Mutations in a minibinder against a DUF1491 domain-containing protein

A tryptophan on a helix, with aliphatic side chains to one side and an arginine to the other, was the most distinctive residue of the site studied on this DUF1491 domain-containing protein from Alphaproteobacteria. All structures and binding outcomes were computed predictions, and none was measured.

Target sequence: MSLKAKMIVDIIRWSLERQGIQVYIEHKGDSDAGAIFIKHDKGGGLYDVYHRVNDNNIGKKIQFLKTFKEENLNIFFKKQTDIDGDLWLIEVVSKGFDLHSLFLKQDL

Starting binder, 69 residues: PTKEEEKKGYDLAKEFFDLILLVDPKPVFDERLLNLVRKNAKEVLSDGEYKVAVKEFNKFVKEYEEANQ

Predicted starting complex, target first:
Amino acid sequence: MSLKAKMIVDIIRWSLERQGIQVYIEHKGDSDAGAIFIKHDKGGGLYDVYHRVNDNNIGKKIQFLKTFKEENLNIFFKKQTDIDGDLWLIEVVSKGFDLHSLFLKQDL
Amino acid sequence: PTKEEEKKGYDLAKEFFDLILLVDPKPVFDERLLNLVRKNAKEVLSDGEYKVAVKEFNKFVKEYEEANQ
Repeated sequence: MSLKAKMIVDIIRWSLERQGIQVYIEHKGDSDAGAIFIKHDKGGGLYDVYHRVNDNNIGKKIQFLKTFKEENLNIFFKKQTDIDGDLWLIEVVSKGFDLHSLFLKQDL
Repeated sequence: PTKEEEKKGYDLAKEFFDLILLVDPKPVFDERLLNLVRKNAKEVLSDGEYKVAVKEFNKFVKEYEEANQ
């Protein structure tokens, strides 16, 4: 039995907001099975992007995708939402927080 | 609740607890978190399953706090 996508998003928000980090739901996805993308606004127009993979072969991990300039990220997510309108897009706003270490040291 | 309902409630409680520990290295089981767990459990479980899930989740929290605090 696996948790709903909405619950996973809620727990991520709870953890980050408890640490004083601003988190926004930019695109609301399917509450049950929506794919989850996380963009980390590092400042200066740069974003680190993470994806929670819900693939039977890979398991349920958060993976780092790429660092994007804002213009390229907007194009990327337009394409992603055109393919999958049920995805979640979560924005994390923090210049100094090490989100990479948080997500990649845990099997989520 | 049936044996199957007890198992479903227990399994969901364990998944919530395991997710929290994976996302937060030193969780504080505050009322905001407990409310999130209850709301999400109520959306997917019958009344009987829900009661089991809340009971078992609280036991996981108690065991964690005794072992780590």

The binder's first helix lay along target M1, L3, M7 and I11. The following loop reached target W14, S15 and R18, and the second helix ran back past target W14 toward K4. All mutations were in the binder, and each variant was built on and compared with the current lead, initially the starting design.

F16W+R32Q+V44K changed residues that rested on target L3 and M7 (F16), touched target W14 while pairing with E17 (R32), and lay against target K4 (V44). The variant was predicted to bind about as well as the current lead, which was retained. The tryptophan kept only M7, the glutamine kept W14, and the lysine stayed on K4. The salt bridge to target E17 thus appeared dispensable.

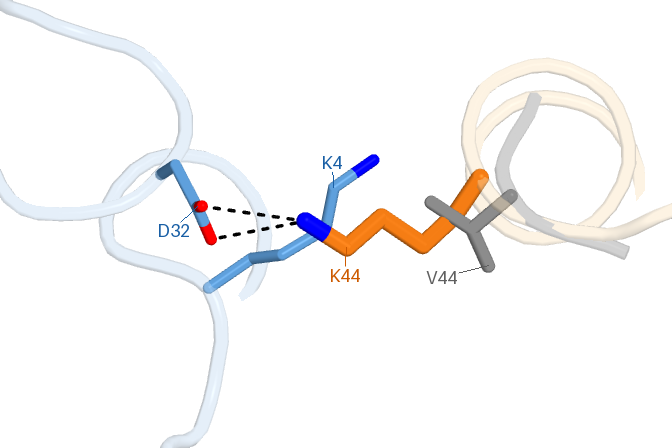
V44→K beside target K4 and D32, with the old side chain gray, the new one orange and target residues blue. The close-ups each come from a single predicted structure, whose polar contacts are dashed; the text goes by what most predictions agree on, which may be fewer bonds.

F16M+R32Q+L33P+L36A revisited F16 and R32 and replaced two second-helix leucines that covered target W14, with L36 also reaching D10. No effect on affinity was expected, and the lead stood. The methionine met target L3 and I11, the glutamine hydrogen-bonded to R18, and the proline stayed on W14. The alanine made no steady contact, a loss perhaps offset by new contacts from binder V23 and D24 to target Q19.

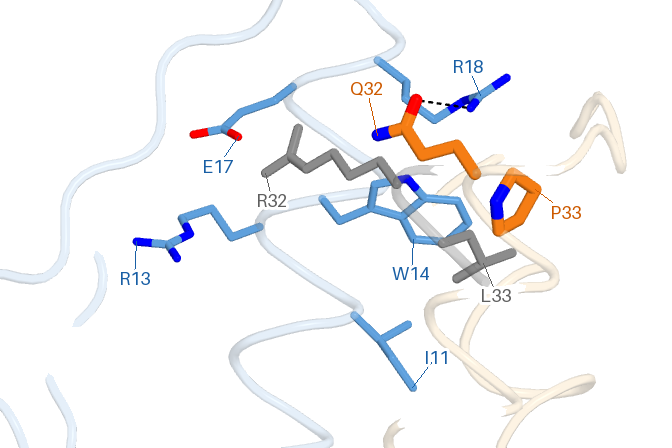
R32→Q and L33→P near target W14, E17 and R18.

E15H+L22V+D24W+D30N altered L22, which grazed target Q106 and D107, and three acids. E15 hydrogen-bonded to the backbone of target L3, D24 bonded to target S15 and R18, and D30 to target W14. If tested, the variant should fall behind the current lead, and it was dropped. No reliable binding pose emerged. Removing so many polar anchors was a plausible cause, although no single mutation could be blamed.

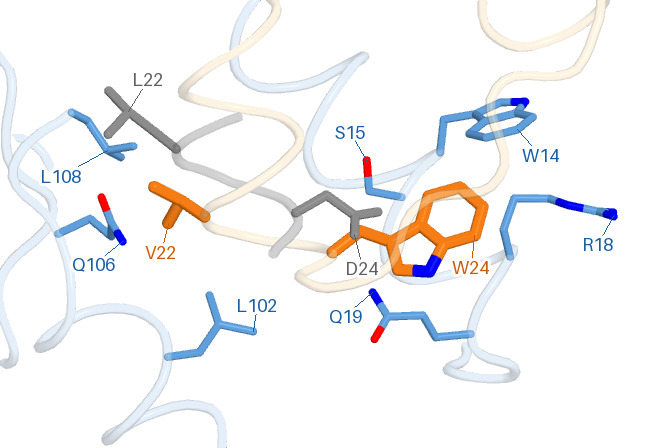
D24→W and L22→V with target W14, S15, R18 and Q106.

V23→M lengthened a first-helix residue seated on target I11 and I12. The mutation left predicted affinity essentially unchanged and was not kept. Methionine reached further, to target S15, L102 and F103, but binder D24 and K26 lost hydrogen bonds to target S15 and R18. The extra nonpolar contact may have been cancelled by disturbance of the loop.

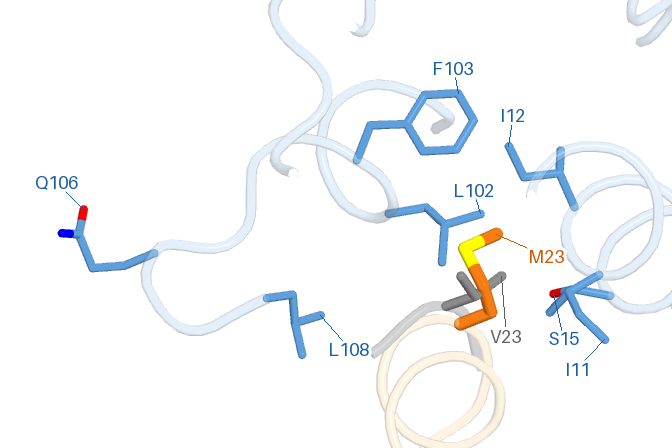
V23→M among target I11, I12, L102 and F103.

E15D+L22K+V23L shortened the acid at the target L3 backbone, put a charge near target Q106, and enlarged the valine on target I11 and I12. The modelled effect on binding was neutral, so the lead stayed. The aspartate lost the backbone hydrogen bond, while the lysine engaged target Q106, D107 and L108, and the leucine added L102, F103 and L108. Binder D24 again lost its bond to target S15, suggesting a similar trade.

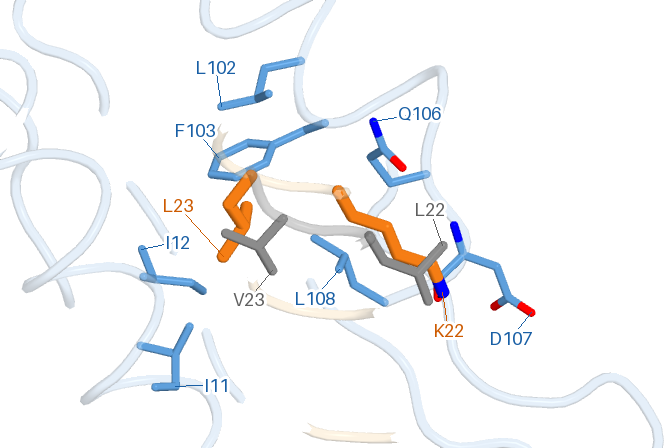
V23→L and L22→K with target I11, I12, F103 and Q106 to L108.

L22K+D30V+L33I+L36F combined the lysine near target Q106 with changes to three residues that touched target W14. The variant was predicted to bind far less avidly than the current lead and was discarded. It could not be placed on the target with confidence. Because L22→K had been tolerated in the preceding combination, suspicion fell on the changes around the tryptophan.

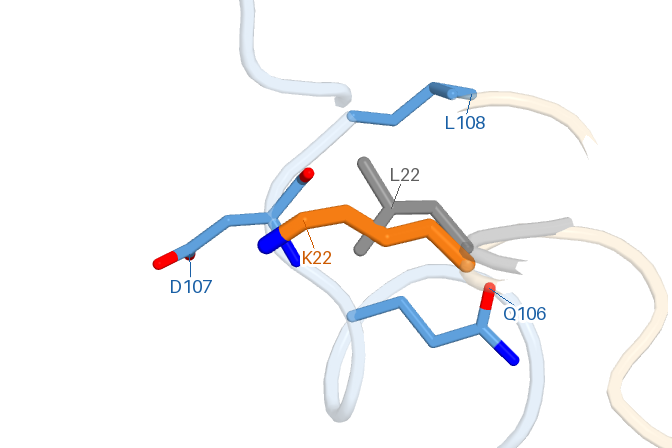
L22→K near target Q106, D107 and L108, laid onto the earlier design's pose.

I20N+D24S+D30E+L33E replaced I20, on target I11 and W14, both loop aspartates bonded to the W14 to R18 stretch, and L33, on W14. The expected effect on affinity was detrimental, and the lead was retained. Both glutamates paired with target R18 and the serine's backbone bonded to K105, but the asparagine hardly reached I11. Binder K8 and L12 also left target M1. The new salt bridges apparently did not repay the lost nonpolar packing.

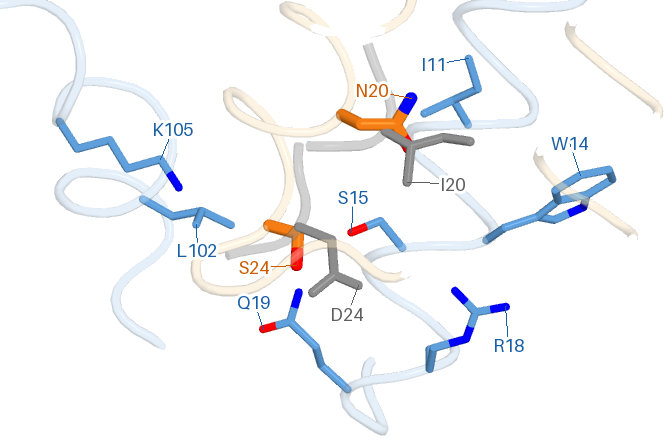
D24→S and I20→N with target I11, W14, R18 and K105.

P25→D changed a loop proline that lay against target L102. If tested, this variant should come out ahead, and it became the current lead. The aspartate kept L102 and formed a salt bridge with target K105, which also gained hydrogen bonds to the backbone of binder L21 and D24. The acid probably held the lysine where the backbone could engage it.

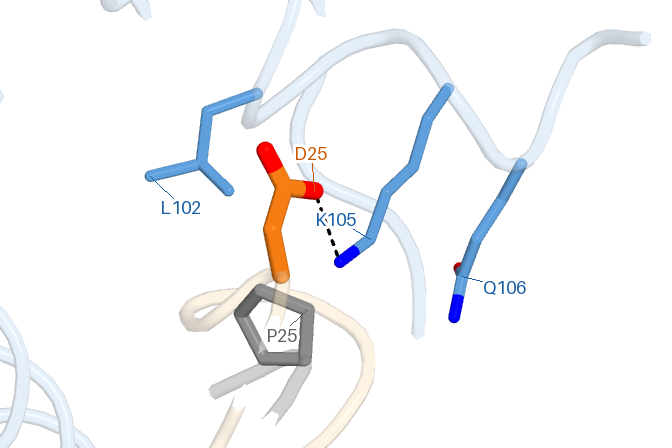
P25→D with target L102, K105 and Q106.

K8N+L36N+E43L replaced K8, on target M1, L36, now on target I11, and E43, which skimmed target M7. The mutations severely compromised predicted affinity and were not kept. The new leucine settled on M7, but N8 scarcely met M1 and N36 had no steady partner. Alanine at 36 had been tolerated in another combination, so the polarity of asparagine may have mattered more than the lost contact.

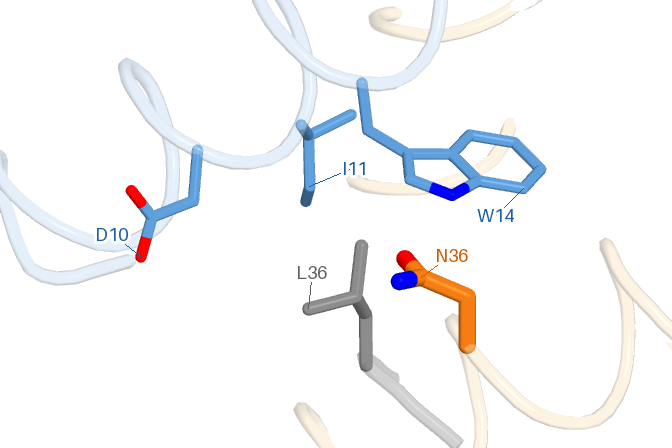
L36→N near target D10, I11 and W14.

L12W+L22I+D25M changed L12, on target M1 and L3, L22, now against target K61, I62 and Q106, and the aspartate paired with target K105. The computed effect on binding was negative, and the lead stood. Tryptophan added target M7, but isoleucine only brushed L102 and K105. Methionine touched K105 without a salt bridge, and the bond from the binder D24 backbone to that lysine disappeared, consistent with a need for the acid at 25.

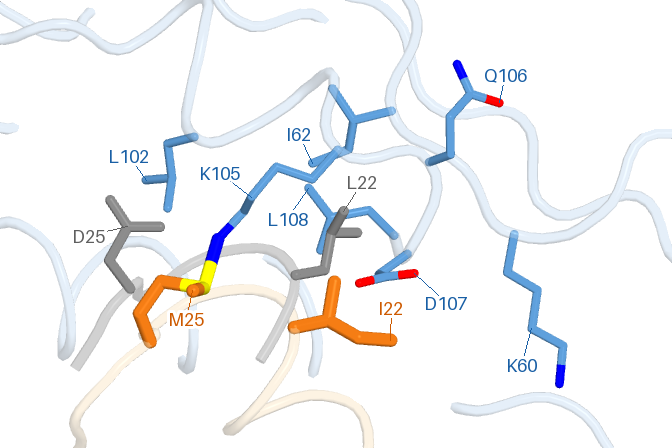
L22→I and D25→M with target I62, L102, K105 and Q106.

F16L+L22A+N40M reduced F16, on target L3 and M7, trimmed L22, on target K61, I62 and Q106, and replaced the second-helix asparagine on M7. The variant was predicted to bind more avidly and became the current lead. L16 kept only L3 and A22 only Q106, while M40 spread over target M7, D10 and I11. Flexible, nonpolar methionine plausibly suited this patch better than asparagine, although its contribution was not isolated.

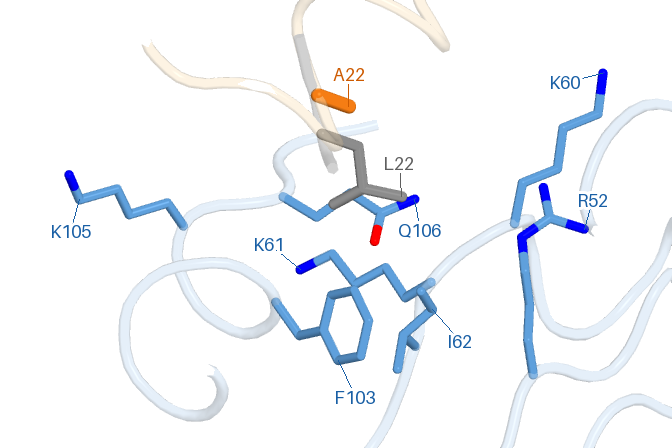
L22→A with target K61, I62, K105 and Q106.

L12→F enlarged a first-helix residue that now touched only target M1. No effect on affinity was expected, and the mutation was not adopted. The ring added target L3 and M7, and binder L16 gained target I11. There was evidently room for an aromatic residue, but the contacts did not explain the lack of benefit.

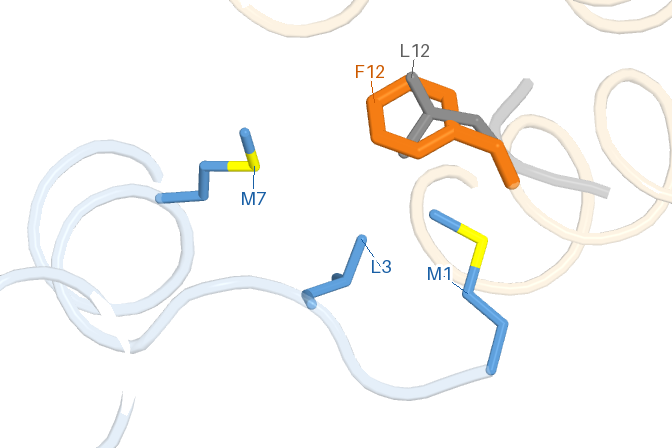
L12→F with target M1, L3 and M7.

K8→E reversed the charge of a residue lying on target M1. If tested, it should finish level with the current lead, which was retained. Glutamate kept the contact and added a hydrogen bond to the M1 backbone. Such a bond at an exposed chain end probably competed with water and was worth little alone.

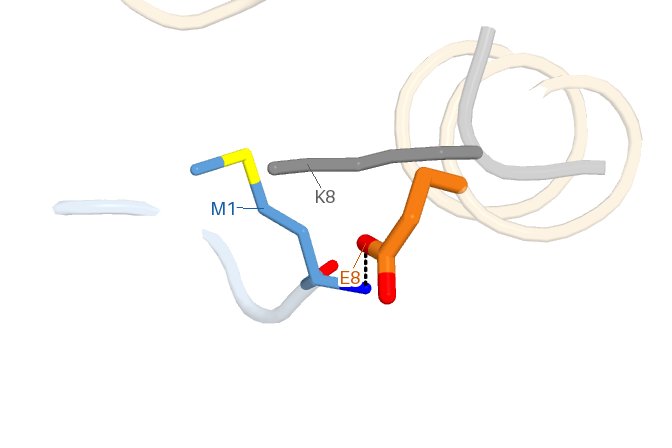
K8→E beside target M1.

L16→F restored the original phenylalanine in place of the leucine on target L3. The mutation lowered predicted affinity, so leucine stayed. The ring touched target L3, M7 and I11, but binder M40 lost target D10. With methionine now on the same patch, the larger residue may have crowded it. This reversion showed that leucine was preferred in this background despite touching less of the target.

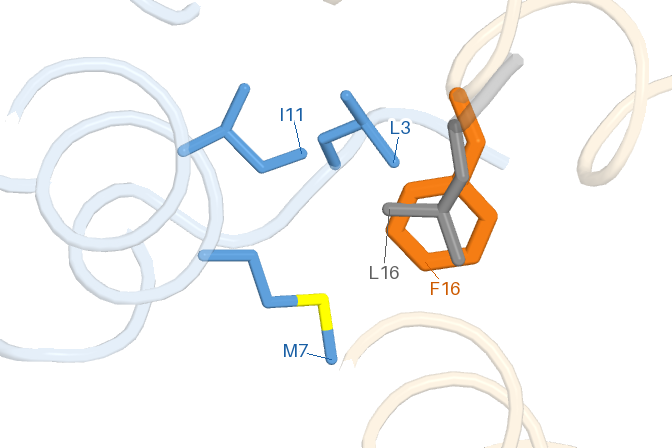
L16→F with target L3, M7 and I11.

K8Y+L12F+E15D+A22V changed both first-helix residues on target M1, the glutamate now touching target L3 and pairing with K60, and the alanine on target Q106. The modelled effect on binding was negative, and the variant was dropped. F12 again covered target M1, L3 and M7, and V22 met I62 and K105. However, tyrosine made no steady contact and aspartate lost K60. The shorter acid, tolerated earlier, may have cost more once there was a salt bridge to lose.

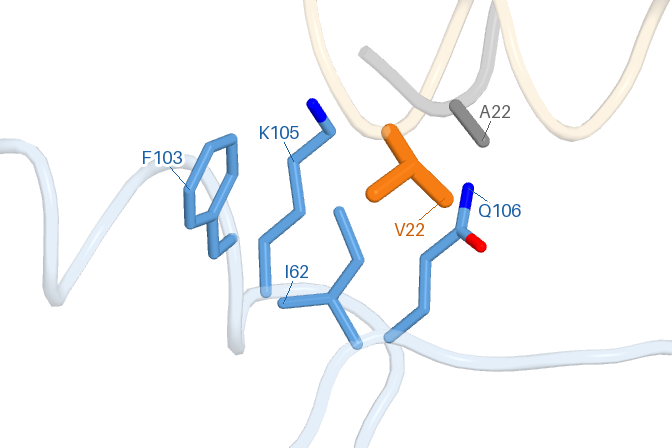
A22→V with target I62, F103, K105 and Q106.

L16W+P27Q+D30A+V44D replaced L16, on target L3, two loop residues that only grazed target W14, and V44, now on target M1, K4 and M7. The variant was predicted to bind far less avidly than the current lead and was discarded. No dependable pose was obtained. Tryptophan at 16 and a charge at 44 had been tolerated in the starting design, so crowding beside binder M40 or an altered loop were possible causes, neither established.

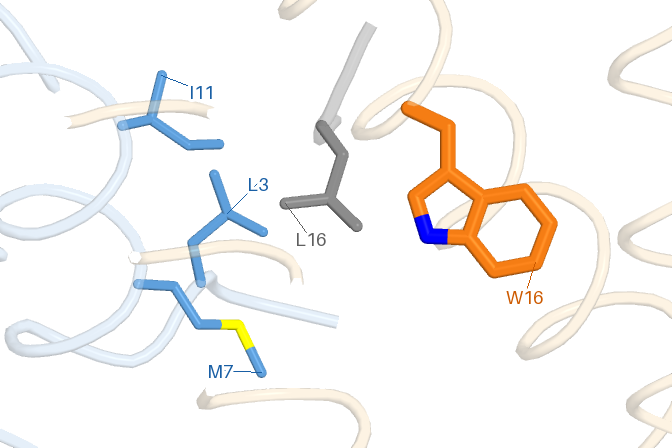
L16→W near target L3, M7 and I11, laid onto the earlier design's pose.

V28L+L33I+M40K changed V28, on target R18, L33, on target W14, and M40, on target M7, D10 and I11. The expected effect on affinity was strongly detrimental, and the lead stood. L28 bonded to R18 through its backbone and I33 kept W14. The lysine paired with target D10 but lost I11 and approached the like-charged K6, while binder I20 left target I11 and W14. Charge probably suited this patch poorly, though the branched isoleucine may also have strained the second helix.

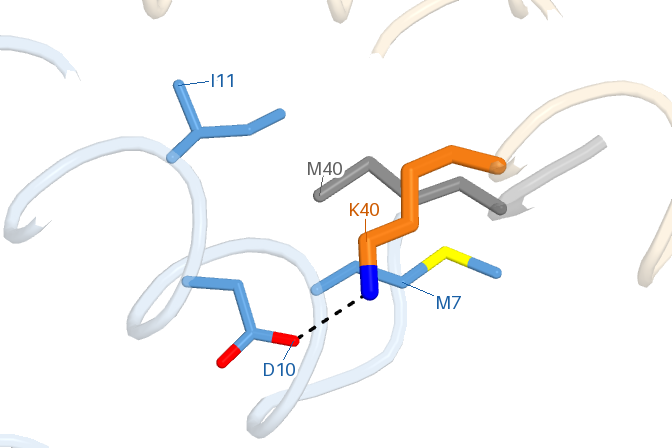
M40→K with target M7, D10 and I11.

E15Q+D24N+D30S neutralized the acids paired with target K60 (E15) and R18 (D24), and the one skimming target W14 (D30). If tested, the variant should trail the current lead, and it was not kept. Q15 hydrogen-bonded to the backbone of target M1 and L3, and N24 to target S15 and R18, while serine found no steady partner. Neutral hydrogen bonds apparently could not replace salt bridges to these basic residues.

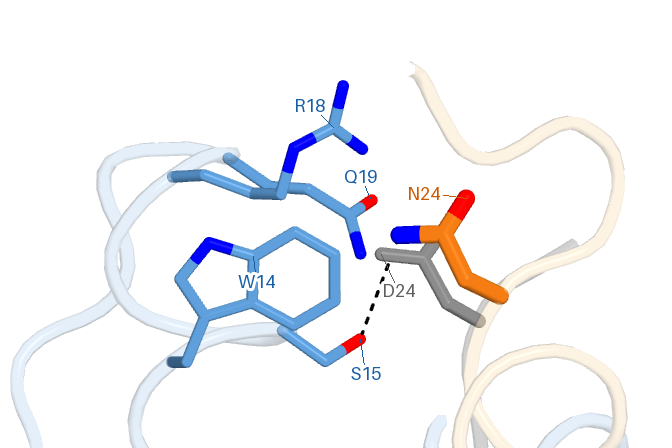
D24→N with target W14, S15, R18 and Q19.

K3E+K8E+L12F+R32E changed K8 and L12, both on target M1, and K3 and R32, which had no steady contact in the current lead. The mutations boosted predicted affinity, and the variant became the lead. E8 bonded to the target M1 backbone, F12 lay on L3 and M7, E32 touched W14, and E3 remained free. Binder E15 gained a salt bridge to target R52 and a bond to the L3 backbone. K8→E and L12→F had each been neutral alone, so the gain may have come from their combination or from a more negative binder facing a basic site.

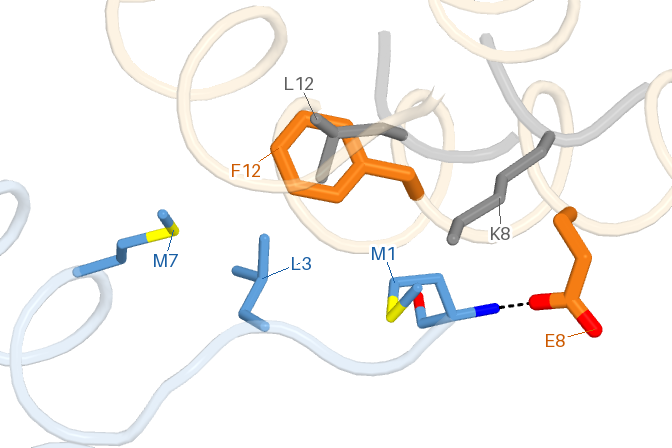
L12→F and K8→E with target M1, L3 and M7.

This variant was the best overall and was predicted to bind far better than the starting design, with a confidently modelled interface. It carried K3E+K8E+L12F+F16L+L22A+P25D+R32E+N40M.

Final binder: PTEEEEKEGYDFAKELFDLILAVDDKPVFDEELLNLVRKMAKEVLSDGEYKVAVKEFNKFVKEYEEANQ

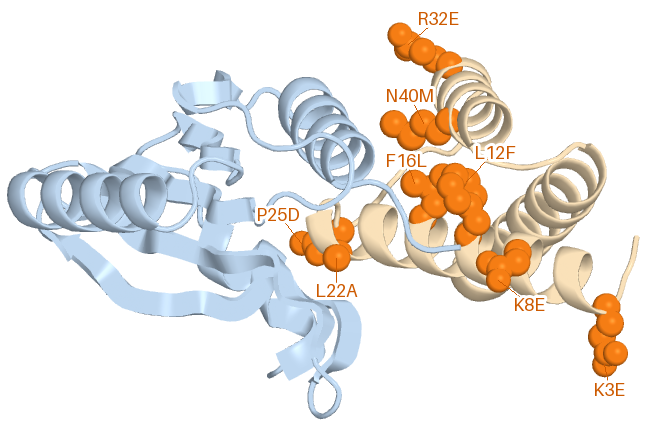
The final complex, with the target pale blue, the binder pale orange and side chains that differ from the start as orange spheres.

The predictions favored a nonpolar core on target L3, M7, I8 and I11, supplied by binder F12, L16, L19, I20 and M40, with L33 and L36 covering target W14. Leucine was preferred to phenylalanine at binder position 16 alongside M40, and larger side chains at 23 brought no evident gain. Around that core, the predictions favored acids facing the target's basic residues: binder D25 for K105, the clearest single gain, E15 for R52 and K60, and the D24 and D30 loop near R18.

The changes to avoid were inferred mostly from combined mutations. Predicted binding fell in every variant that replaced binder D24, D25 or D30, put isoleucine at 33, or placed a polar or charged residue in the nonpolar positions 20, 33, 36 or 40. Added contacts alone were a poor guide, and the predictions favored those that left the core packing and the salt bridges intact.